# Swaps in a minibinder against ommochrome-binding protein

The starting design was a helical minibinder of 93 residues, set against a patch of strands and loops on ommochrome-binding protein from butterflies (Papilionoidea).

Target sequence, possibly one domain of the protein: MRLLVILLLAVSIKARHIEKECTGIVVNDILQNEEILKTHVMSPYQLAMDYDTNTLFYSYSTEDSNVFQSAYLNLKTNEFGNIPGIAGGFANAVDNKKNTVYLGGKDGIYEFNYNSKTAQRLDITDDNIWQLIYKDKLYYSKYPEEHAYIFQNGRVERVPELINTRAMLLCVDDYNNIYFSNSSGLFIHKKANDAVIHIGDFNVNGFTYDVHGDIFFSTPDGIFSIDVAKKEVRNVAKIESVSVYGVAIDITGNIIYASEDSIIRLKPSAKNCPTEDATVTFY

Starting binder sequence: MDGNRELTEDDFHEILEEFSDYFDEADLDELRDFLDDVMDRYPRMADLIRKFLEKMAELGEKRGKISMPLFYMQFRRFVQNNPEMREIFRENR

Computed backbone of the complex, before any changes:
């Protein structure tokens, strides 16, 4: 009895000490160090990784203009720049199998050229692009209508599964289910039974795939993952100090997030910080 | 509701004049169209739209410029962080 009481007190003291030292962002029970990748990039948005070149693509609004522009940052060399040749560059997506980088702006879709660091317009659409995402095919959303489109067989068409819904952001899993977001939250269109299910009131502002094709999304309050097999949404990182604008995952699985004026990477520290599980199951 | 005053044509002129320093002329026209569309479809949002526009005016004062993509980004966040607005959007899809 006396030894058990001493052991329980020691565990209690250690638990309080861990909580005191666990100030910051925690991912998978590990306290993260913040690495600032870029500053002075206002409202950075639509983050996308080219894993073959280790290059982050994003858009941002300059402090002196009301126009978004496309930009890149090589995460290995730290080479960065703005991407000329695109009107109002906003959206980014990468075909990581063919290493094609798609850029979307006010008047359609462009391809990034790594040799010239410029954008060349593609004969795909004249739409004002809000989002681009690539999963076996190129998808985009058109603003302000919030209509989702797919490019296939040399032409664009409405995503048939979403013909009757507003979709500002979307992504597709390996089973051809479509996750999409609008002002009413996060939804899934399930391929198997042609059903739309409301997942939750998540304020999604970005979807991304990691190097394995696993789905992550951001809200102003944090980073979430979608476990397709378990049909679960998990809060991977609660971010309370700043408002989050977007997400990408680097090649080693580290979270990159956008704040109001910066792009920041989370890197594991040596400190374990147990957290409560926070999952949402959808059927 | 009695407390939910609609945006009048004079209100629109006042808003557009205040925001003329923050938007390019083409974007100001797009802002006008957005406000007209939202108020036509969602008249119950008038007081909430005024609150949102007050926040955007503060942002314009701080930054000097507001693009329409930035405006929409902030509007979506405001709607999703406001339960009453989210409910209105759900009712009208």
């Amino acid at each position: 009895m006396r030894l058990l009481v001493i052991l329980l007190l020691a565990v209690s003291i250690k638990a309080r000490h861990i909580e005191k030292e666990c100030t910051g962002i925690v991912v998978n029970d590990i306290l993260q160090n913040e690495e600032i990748l870029k500053t002075h990039v206002m409202s950075p948005y639509q983050l996308a990784m080219d894993y073959d070149t280790n290059t982050l693509f994003y858009s941002y609004s300059t402090e002196d203009s009301n126009v978004f522009q496309s930009a890149y940052l090589n995460l290995k060399t730290n080479e960065f720049g703005n991407i000329p040749g695109i009107a109002g560059g906003f959206a980014n997506a990468v075909d990581n199998k063919k290493n094609t980088v798609y850029l979307g702006g006010k008047d359609g879709i462009y391809e990034f050229n790594y040799n010239s660091k410029t954008a060349q317009r593609l004969d795909i659409t004249d739409d004002n692009i809000w989002q681009l995402i690539y999963k076996d095919k190129l998808y985009y959303s058109k603003y302000p209508e919030e209509h989702a489109y797919i490019f296939q067989n040399g032409r664009v068409e409405r995503v048939p599964e979403l013909i009757n819904t507003r979709a500002m952001l979307l992504c597709v899993d390996d089973y051809n289910n479509i996750y999409f977001s609008n002002s009413s939250g996060l939804f899934i269109h399930k391929k198997a039974n042609d059903a739309v299910i409301h997942i939750g009131d998540f304020n999604v502002n970005g979807f991304t795939y990691d190097v394995h094709g696993d789905i992550f999304f951001s809200t102003p309050d944090g980073i979430f993952s979608i476990d397709v097999a378990k049909k679960e949404v998990r809060n991977v990182a609660k971010i309370e100090s700043v408002s989050v604008y977007g997400v990408a995952i680097d090649i080693t699985g580290n979270i990159i997030y956008a704040s109001e004026d910066s792009i920041i990477r989370l890197k594991p520290s040596a400190k374990n910080c147990p957290t409560e599980d926070a999952t949402v199951t959808f059927y | 509701m009695d407390g939910n005053r609609e945006l009048t044509e004079d209100d629109f002129h006042e808003i557009l004049e205040e925001f003329s320093d923050y938007f390019d002329e083409a974007d100001l026209d797009e802002l006008r169209d957005f406000l007209d569309d939202v108020m036509d479809r969602y008249p119950r949002m008038a007081d909430l739209i005024r609150k949102f526009l007050e926040k955007m005016a503060e942002l314009g004062e701080k930054r000097g410029k507001i693009s329409m993509p930035l405006f929409y980004m902030q509007f979506r966040r405001f709607v999703q962080n406001n339960p009453e607005m989210r409910e209105i959007f759900r009712e009208n899809r």

All structures and outcomes here were computed, and none was measured.

The binder's fourth helix lay across an aromatic surface. Its Pro69 touched target Phe68 and Phe90, its Tyr72 met Trp130 and Tyr143, and its Met73 sat among Tyr45, Phe68, Phe90 and Tyr245. Further along, binder Arg76, Arg77 and Gln80 reached more polar surroundings. On one flank, the third helix and the following loop met the target loop around Asn66. On the other, the fifth helix touched target Ser183 and Asp201.

Each trial applied one or two swaps to the incumbent, the best design up to that point. Swaps always name binder residues.

## Trial 1: Arg63Ala/Gln80Leu

Binder Arg63, in the third helix, rested against target Met42 and hydrogen-bonded to Ser61, while binder Gln80 touched target Asn203. Relative to the incumbent, Arg63Ala/Gln80Leu greatly weakened the predicted association.

The variant could not be placed reliably on the target. Alanine lacks arginine's reach and hydrogen-bonding groups, so an anchor may have been lost, but the effects of the two swaps were not separated.

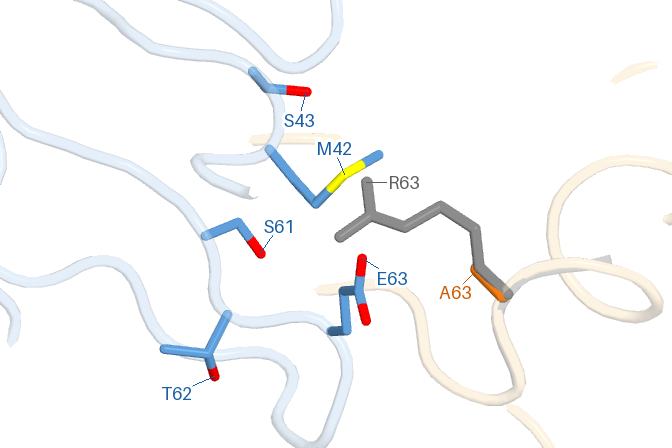
Arg63Ala, laid onto the earlier pose, with the old side chain in gray, the new one in orange and target residues, including Met42, Ser61 and Glu63, in blue. The close-ups each come from a single predicted structure, whose polar contacts are dashed; only those that persist from model to model count as bonds in the text.

## Trial 2: Leu70Phe/Gln80Met

In the binder's fourth helix, Leu70 only grazed target Ser43 and Phe68, and Gln80 lay against target Asn203. Carrying Leu70Phe/Gln80Met, the binder was predicted to bind better than the incumbent, and both swaps were kept.

Phe70 settled against target Asn66 and Phe68, and Met80 reached target Ser183 as well as Asn203. Binder Ser67 gained a backbone-to-backbone hydrogen bond with target Asn66 and contact with Val67, and binder Phe34 met target Pro144, although Pro69 left target Phe68. The larger ring plausibly filled space that leucine had left open, but either swap could have contributed.

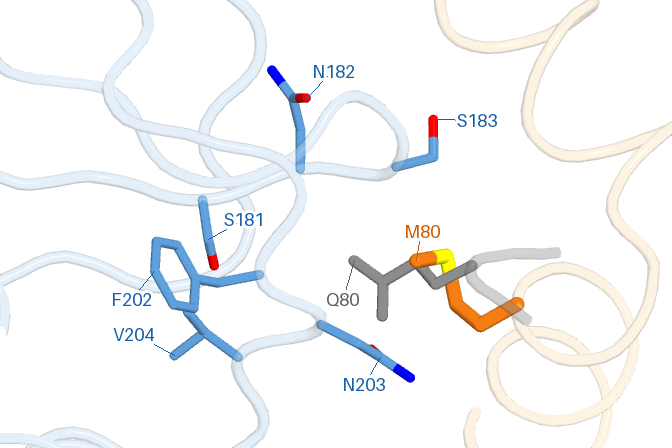
Gln80Met beside target Ser183, Phe202 and Asn203.

## Trial 3: Phe75Leu

Phe75, also in the binder's fourth helix, made only glancing contact with target Tyr143. For the Phe75Leu variant, predicted binding was weaker than that of the incumbent, so phenylalanine stayed.

Leu75 had no lasting contact with the target. So small a loss explains little, and the ring may instead have helped support the binder's own fold.

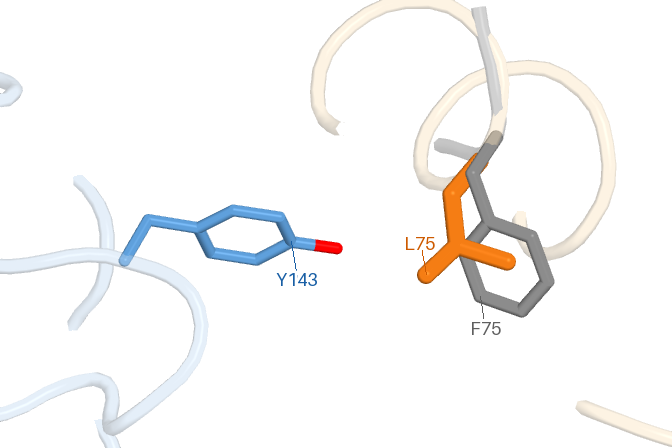
Phe75Leu beside target Tyr143.

## Trial 4: Arg76Ile/Phe89Leu

Binder Arg76 lay against target Met168 and hydrogen-bonded to Asn203 and the backbone of Val204. Phe89, in the binder's fifth helix, touched target Ser183. The predicted effect of Arg76Ile/Phe89Leu was to weaken binding sharply, and neither swap was kept.

No dependable bound arrangement emerged. Isoleucine's short, branched side chain cannot supply arginine's hydrogen bonds, which is one possible cause, though losing the ring at position 89 may also have mattered.

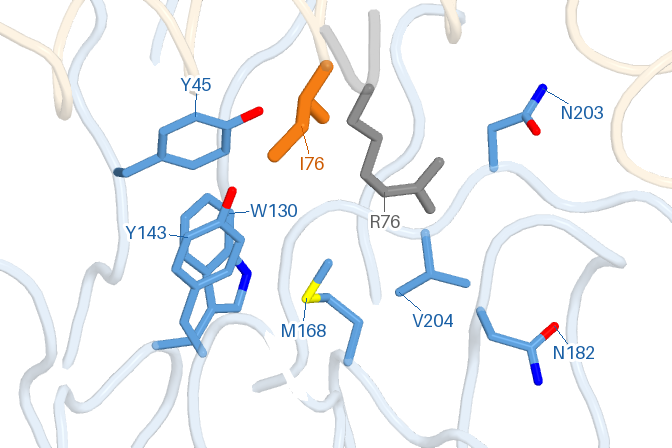
Arg76Ile among target Trp130, Met168, Asn203 and Val204.

## Trial 5: Asp24Glu/Arg77Lys

Asp24 sat in a binder loop with no regular target contact. Binder Arg77 hydrogen-bonded to target Ser243 and leaned on Tyr245. Relative to the incumbent, Asp24Glu/Arg77Lys greatly strengthened the modelled association, and both swaps were carried forward.

Lys77 stayed against target Tyr245, hydrogen-bonded to Ser43 in place of Ser243, and formed a salt bridge with Glu260. Its compact charged tip may fit between these partners better than arginine's broad one. Binder Glu24 remained off the interface, making Lys77 the likelier contributor, although it was never tried alone.

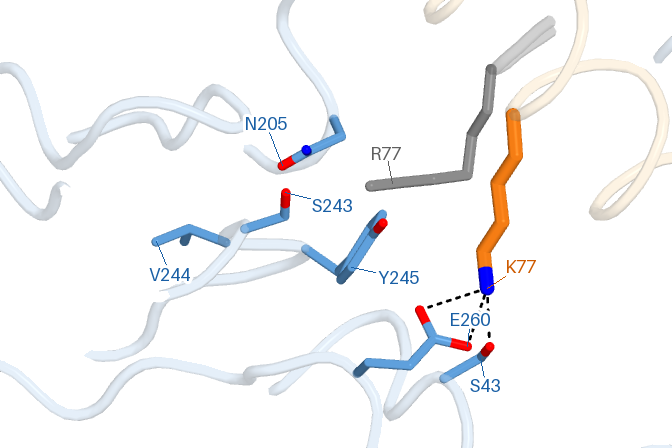
Arg77Lys among target Ser43, Ser243, Tyr245 and Glu260.

## Trial 6: Leu59His/Arg90Lys

Leu59, in the binder's third helix, hydrogen-bonded through its backbone to target Asn66. Arg90, in the fifth, had begun with a salt bridge to target Asp201 but by now had no consistent partner. Carrying Leu59His/Arg90Lys, the binder was predicted to bind far worse than the incumbent, and the pair was dropped.

His59 kept the backbone bond, and Lys90 only brushed target Ser183, Ser184 and Asp201. Binder Lys77 moved its hydrogen bond from target Ser43 to Tyr245, and binder Phe70 lost target Val67. These modest changes do not readily account for so large a decline.

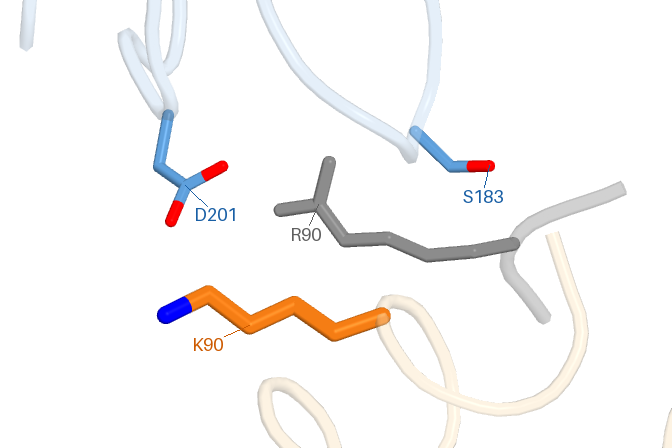
Arg90Lys near target Ser183 and Asp201, with the old binder laid onto the new pose.

## Trial 7: Arg76Glu

Binder Arg76 still touched target Met168 and hydrogen-bonded to the backbone of Val204. For the Arg76Glu variant, computed binding was much weaker than that of the incumbent, so arginine was retained.

Glu76 lay against target Trp130, Tyr143 and Met168 and hydrogen-bonded to Tyr143, but it brought a negative charge close to target Glu146. The salt bridge from binder Lys77 to target Glu260 also disappeared. Repulsion and the lost polar links probably outweighed the added packing.

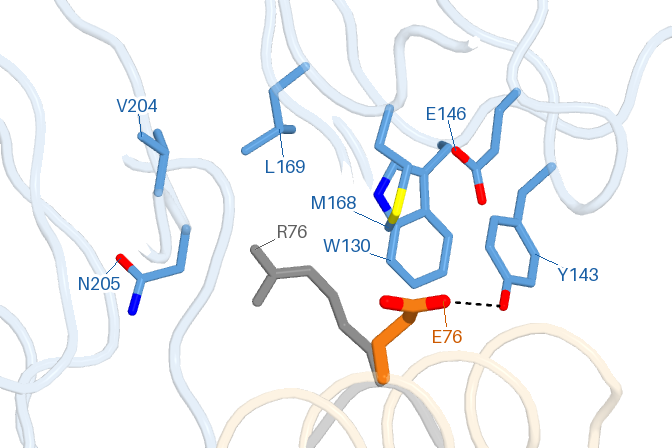
Arg76Glu among target Trp130, Tyr143, Glu146 and Met168.

## Trial 8: Lys65Met/Ile66Ser

In the binder loop before the fourth helix, Lys65 skimmed target Asn66 and Val67, and Ile66 rested on target Asn66. What Lys65Met/Ile66Ser did to predicted binding was weaken it severely, and the incumbent stood.

The variant's position on the target was uncertain. Replacing isoleucine with small, polar serine may have removed packing that steadied the loop, but the methionine cannot be cleared of a role.

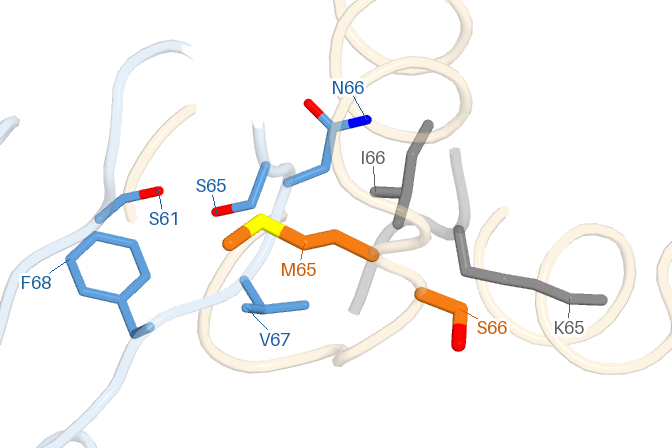
Lys65Met/Ile66Ser, laid onto the earlier pose, near target Ser65, Asn66 and Val67.

## Trial 9: Met80Phe

Binder Met80 lay against target Asn203. Relative to the incumbent, Met80Phe greatly weakened the predicted association and was set aside.

Phe80 touched more of the target, spanning Ser183, Phe202 and Asn203, and binder Arg90 reached target Ser184. However, binder Lys77 lost its salt bridge to target Glu260 while gaining a hydrogen bond to Tyr245, and binder Phe70 lost target Val67. The rigid ring may have won local contact at the expense of the fit along the rest of the helix.

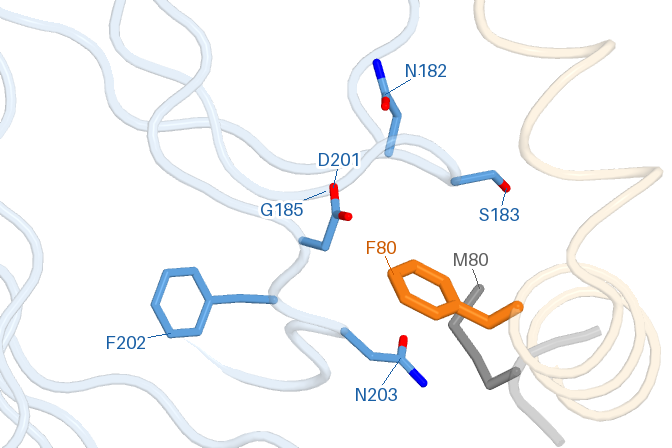
Met80Phe beside target Ser183, Phe202 and Asn203.

## Trial 10: Phe70Tyr/Met73Gln

Binder Phe70 nestled against target Ser61, Asn66, Val67 and Phe68, while binder Met73 sat among target Tyr45, Phe68, Phe90 and Trp130. Carrying Phe70Tyr/Met73Gln, the binder was expected to bind far worse than the incumbent, and neither swap was adopted.

No trustworthy placement was found. Glutamine is close to methionine in size, but burying its amide among aromatic rings would cost hydrogen bonds to water. That is a plausible cause, with the tyrosine's share unresolved.

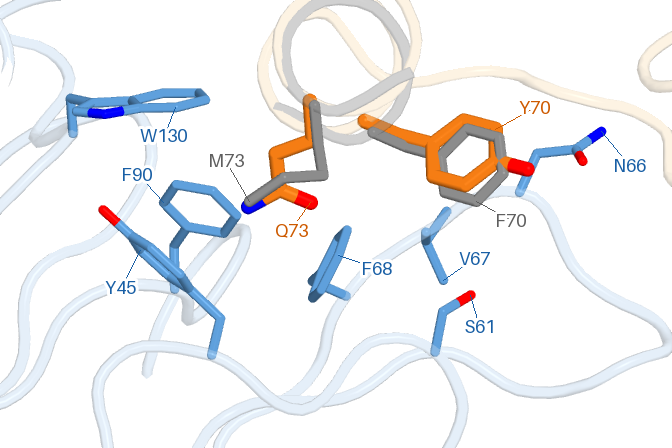
Phe70Tyr/Met73Gln, laid onto the earlier pose, among target Tyr45, Asn66, Phe68, Phe90 and Trp130.

## Trial 11: Phe70Leu

This swap restored the starting leucine where binder Phe70 met target Ser61, Asn66, Val67 and Phe68. For the Phe70Leu variant, modelled binding was much weaker than that of the incumbent, so Phe70 remained.

Leu70 reached only target Asn66 and Phe68. Binder Leu59 lost its bond to target Asn66, and binder Arg63 lost its backbone partner at target Glu63 and its contact with Ser65. New contacts from binder Lys65, Pro69 and Met73 did not compensate. This single reversal supported a role for Phe70 in trial 2, probably in seating the binder against the target loop.

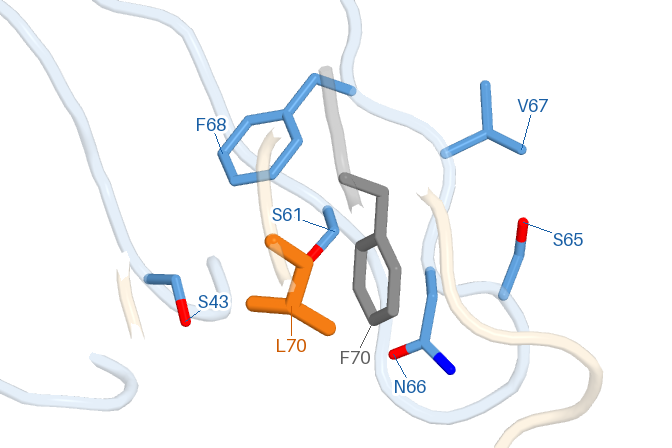
Phe70Leu beside target Ser61, Asn66, Val67 and Phe68.

## Trial 12: Pro69Ile

Pro69, near the start of the binder's fourth helix, rested on target Phe90. The computed effect of Pro69Ile was to weaken binding, and the swap was discarded.

Ile69 still touched target Phe90, but the binder shifted and its Lys77 lost both target Ser43 and Glu260. A side chain that branches close to the backbone may have fitted awkwardly here and displaced the helix.

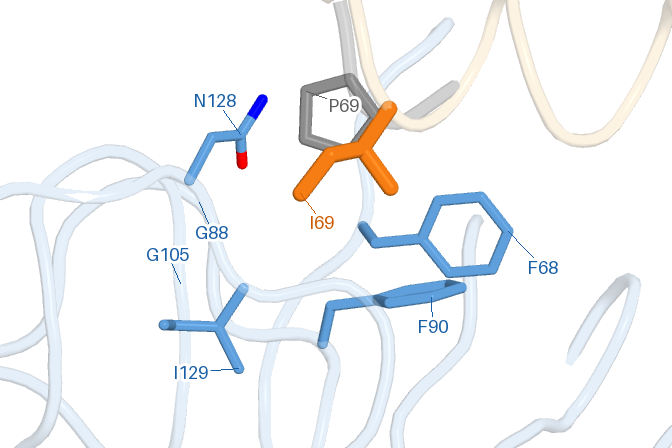
Pro69Ile near target Phe68, Gly88 and Phe90.

## Trial 13: Phe70Tyr/Tyr72Trp

Binder Phe70 met target Ser61 and Asn66 through Phe68, and binder Tyr72 lay against target Trp130, Tyr143 and Pro144. Relative to the incumbent, Phe70Tyr/Tyr72Trp weakened the predicted association and was not kept.

Both new rings retained those partners, and binder Pro69, Phe75 and Arg76 gained contacts. Yet binder Arg63 no longer rested on target Glu63, and Lys77 lost its salt bridge, perhaps because the extra bulk altered the seating. Since Tyr70 allowed a defined pose here, Gln73 became the stronger suspect in trial 10.

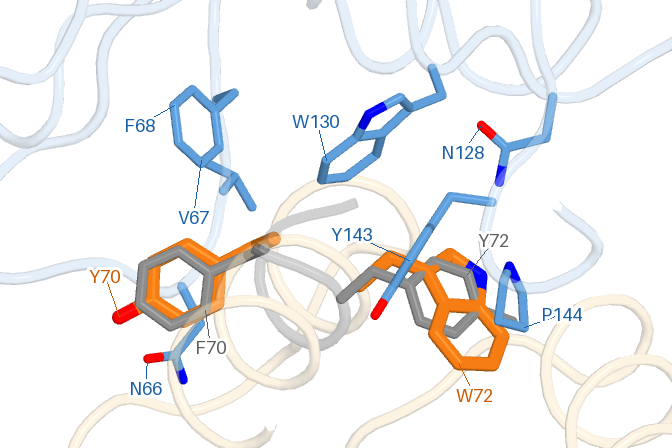
Phe70Tyr/Tyr72Trp near target Asn66, Phe68, Trp130, Tyr143 and Pro144.

## Trial 14: Gly64Asp

Gly64, in the binder loop after the third helix, hydrogen-bonded through its backbone to target Asn66. Carrying Gly64Asp, the binder was predicted to bind far worse than the incumbent, so glycine stayed.

The variant had no reliable pose to inspect. The loop may need a backbone shape that glycine adopts easily, and aspartate might also be repelled by nearby target Asp64.

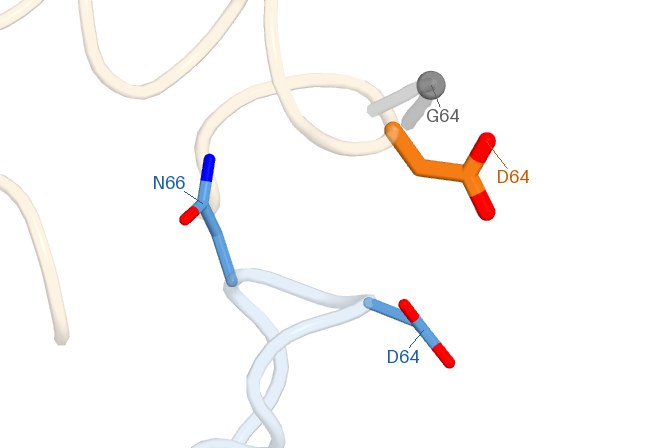
Gly64Asp beside target Asp64 and Asn66.

## Trial 15: Pro69Gln

Binder Pro69 still rested on target Phe90. For the Pro69Gln variant, predicted binding was stronger than that of the incumbent, and the swap was kept.

Gln69 preserved the contact with target Phe90 and added a hydrogen bond to the backbone of Gly88, while binder Arg76 gained contact with target Tyr143. Unlike isoleucine, glutamine is slender near the backbone and ends in a polar group, which probably let it reach a new partner without disturbing the helix.

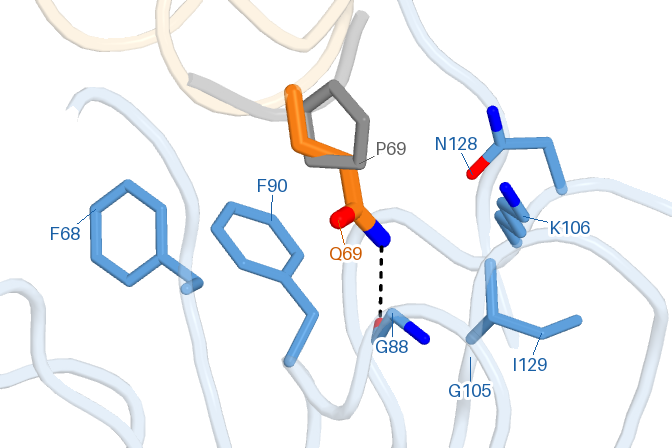
Pro69Gln near target Gly88, Phe90 and Lys106.

## The design with Asp24Glu/Pro69Gln/Leu70Phe/Arg77Lys/Gln80Met

The best design overall combined the swaps from trials 2, 5 and 15. It was predicted to bind far better than the start, and its interface was modelled with confidence.

Final binder sequence: MDGNRELTEDDFHEILEEFSDYFEEADLDELRDFLDDVMDRYPRMADLIRKFLEKMAELGEKRGKISMQFFYMQFRKFVMNNPEMREIFRENR

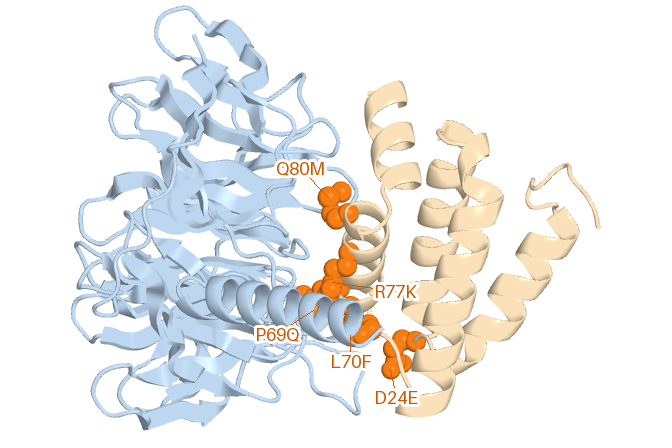
The whole final complex, with the target in pale blue, the binder in pale orange and the side chains that differ from the start as orange spheres.

## What this target wants from a binder

The predictions favored an interface carried by the binder's fourth helix, with a largely hydrophobic centre. Phe70 filled the space by target Asn66 and Phe68 better than leucine did. Tyr72 lay on target Trp130, Tyr143 and Pro144, and flexible, nonpolar Met73 occupied the aromatic cluster, although these two were changed only in paired swaps.

Around that centre, the predictions favored long polar side chains with specific partners: Gln69 for the backbone of target Gly88, Arg76 near target Met168 and acidic Glu146, and Lys77 between target Ser43 and Glu260. That salt bridge vanished in several variants predicted to bind worse, even when the swap lay elsewhere. At binder position 80, pliable methionine was preferred to phenylalanine.

The predictions also favored preserving Phe75 and the binder stretch from Leu59 to Ser67, particularly Gly64, which held the target's Asn66 loop in large part through backbone hydrogen bonds. They disfavored acidic residues at binder positions 64 and 76, isoleucine at 69, enlarging both rings at 70 and 72, and probably a polar residue at 73. Extra packing did not improve predicted binding when it came at the cost of the Lys77 salt bridge.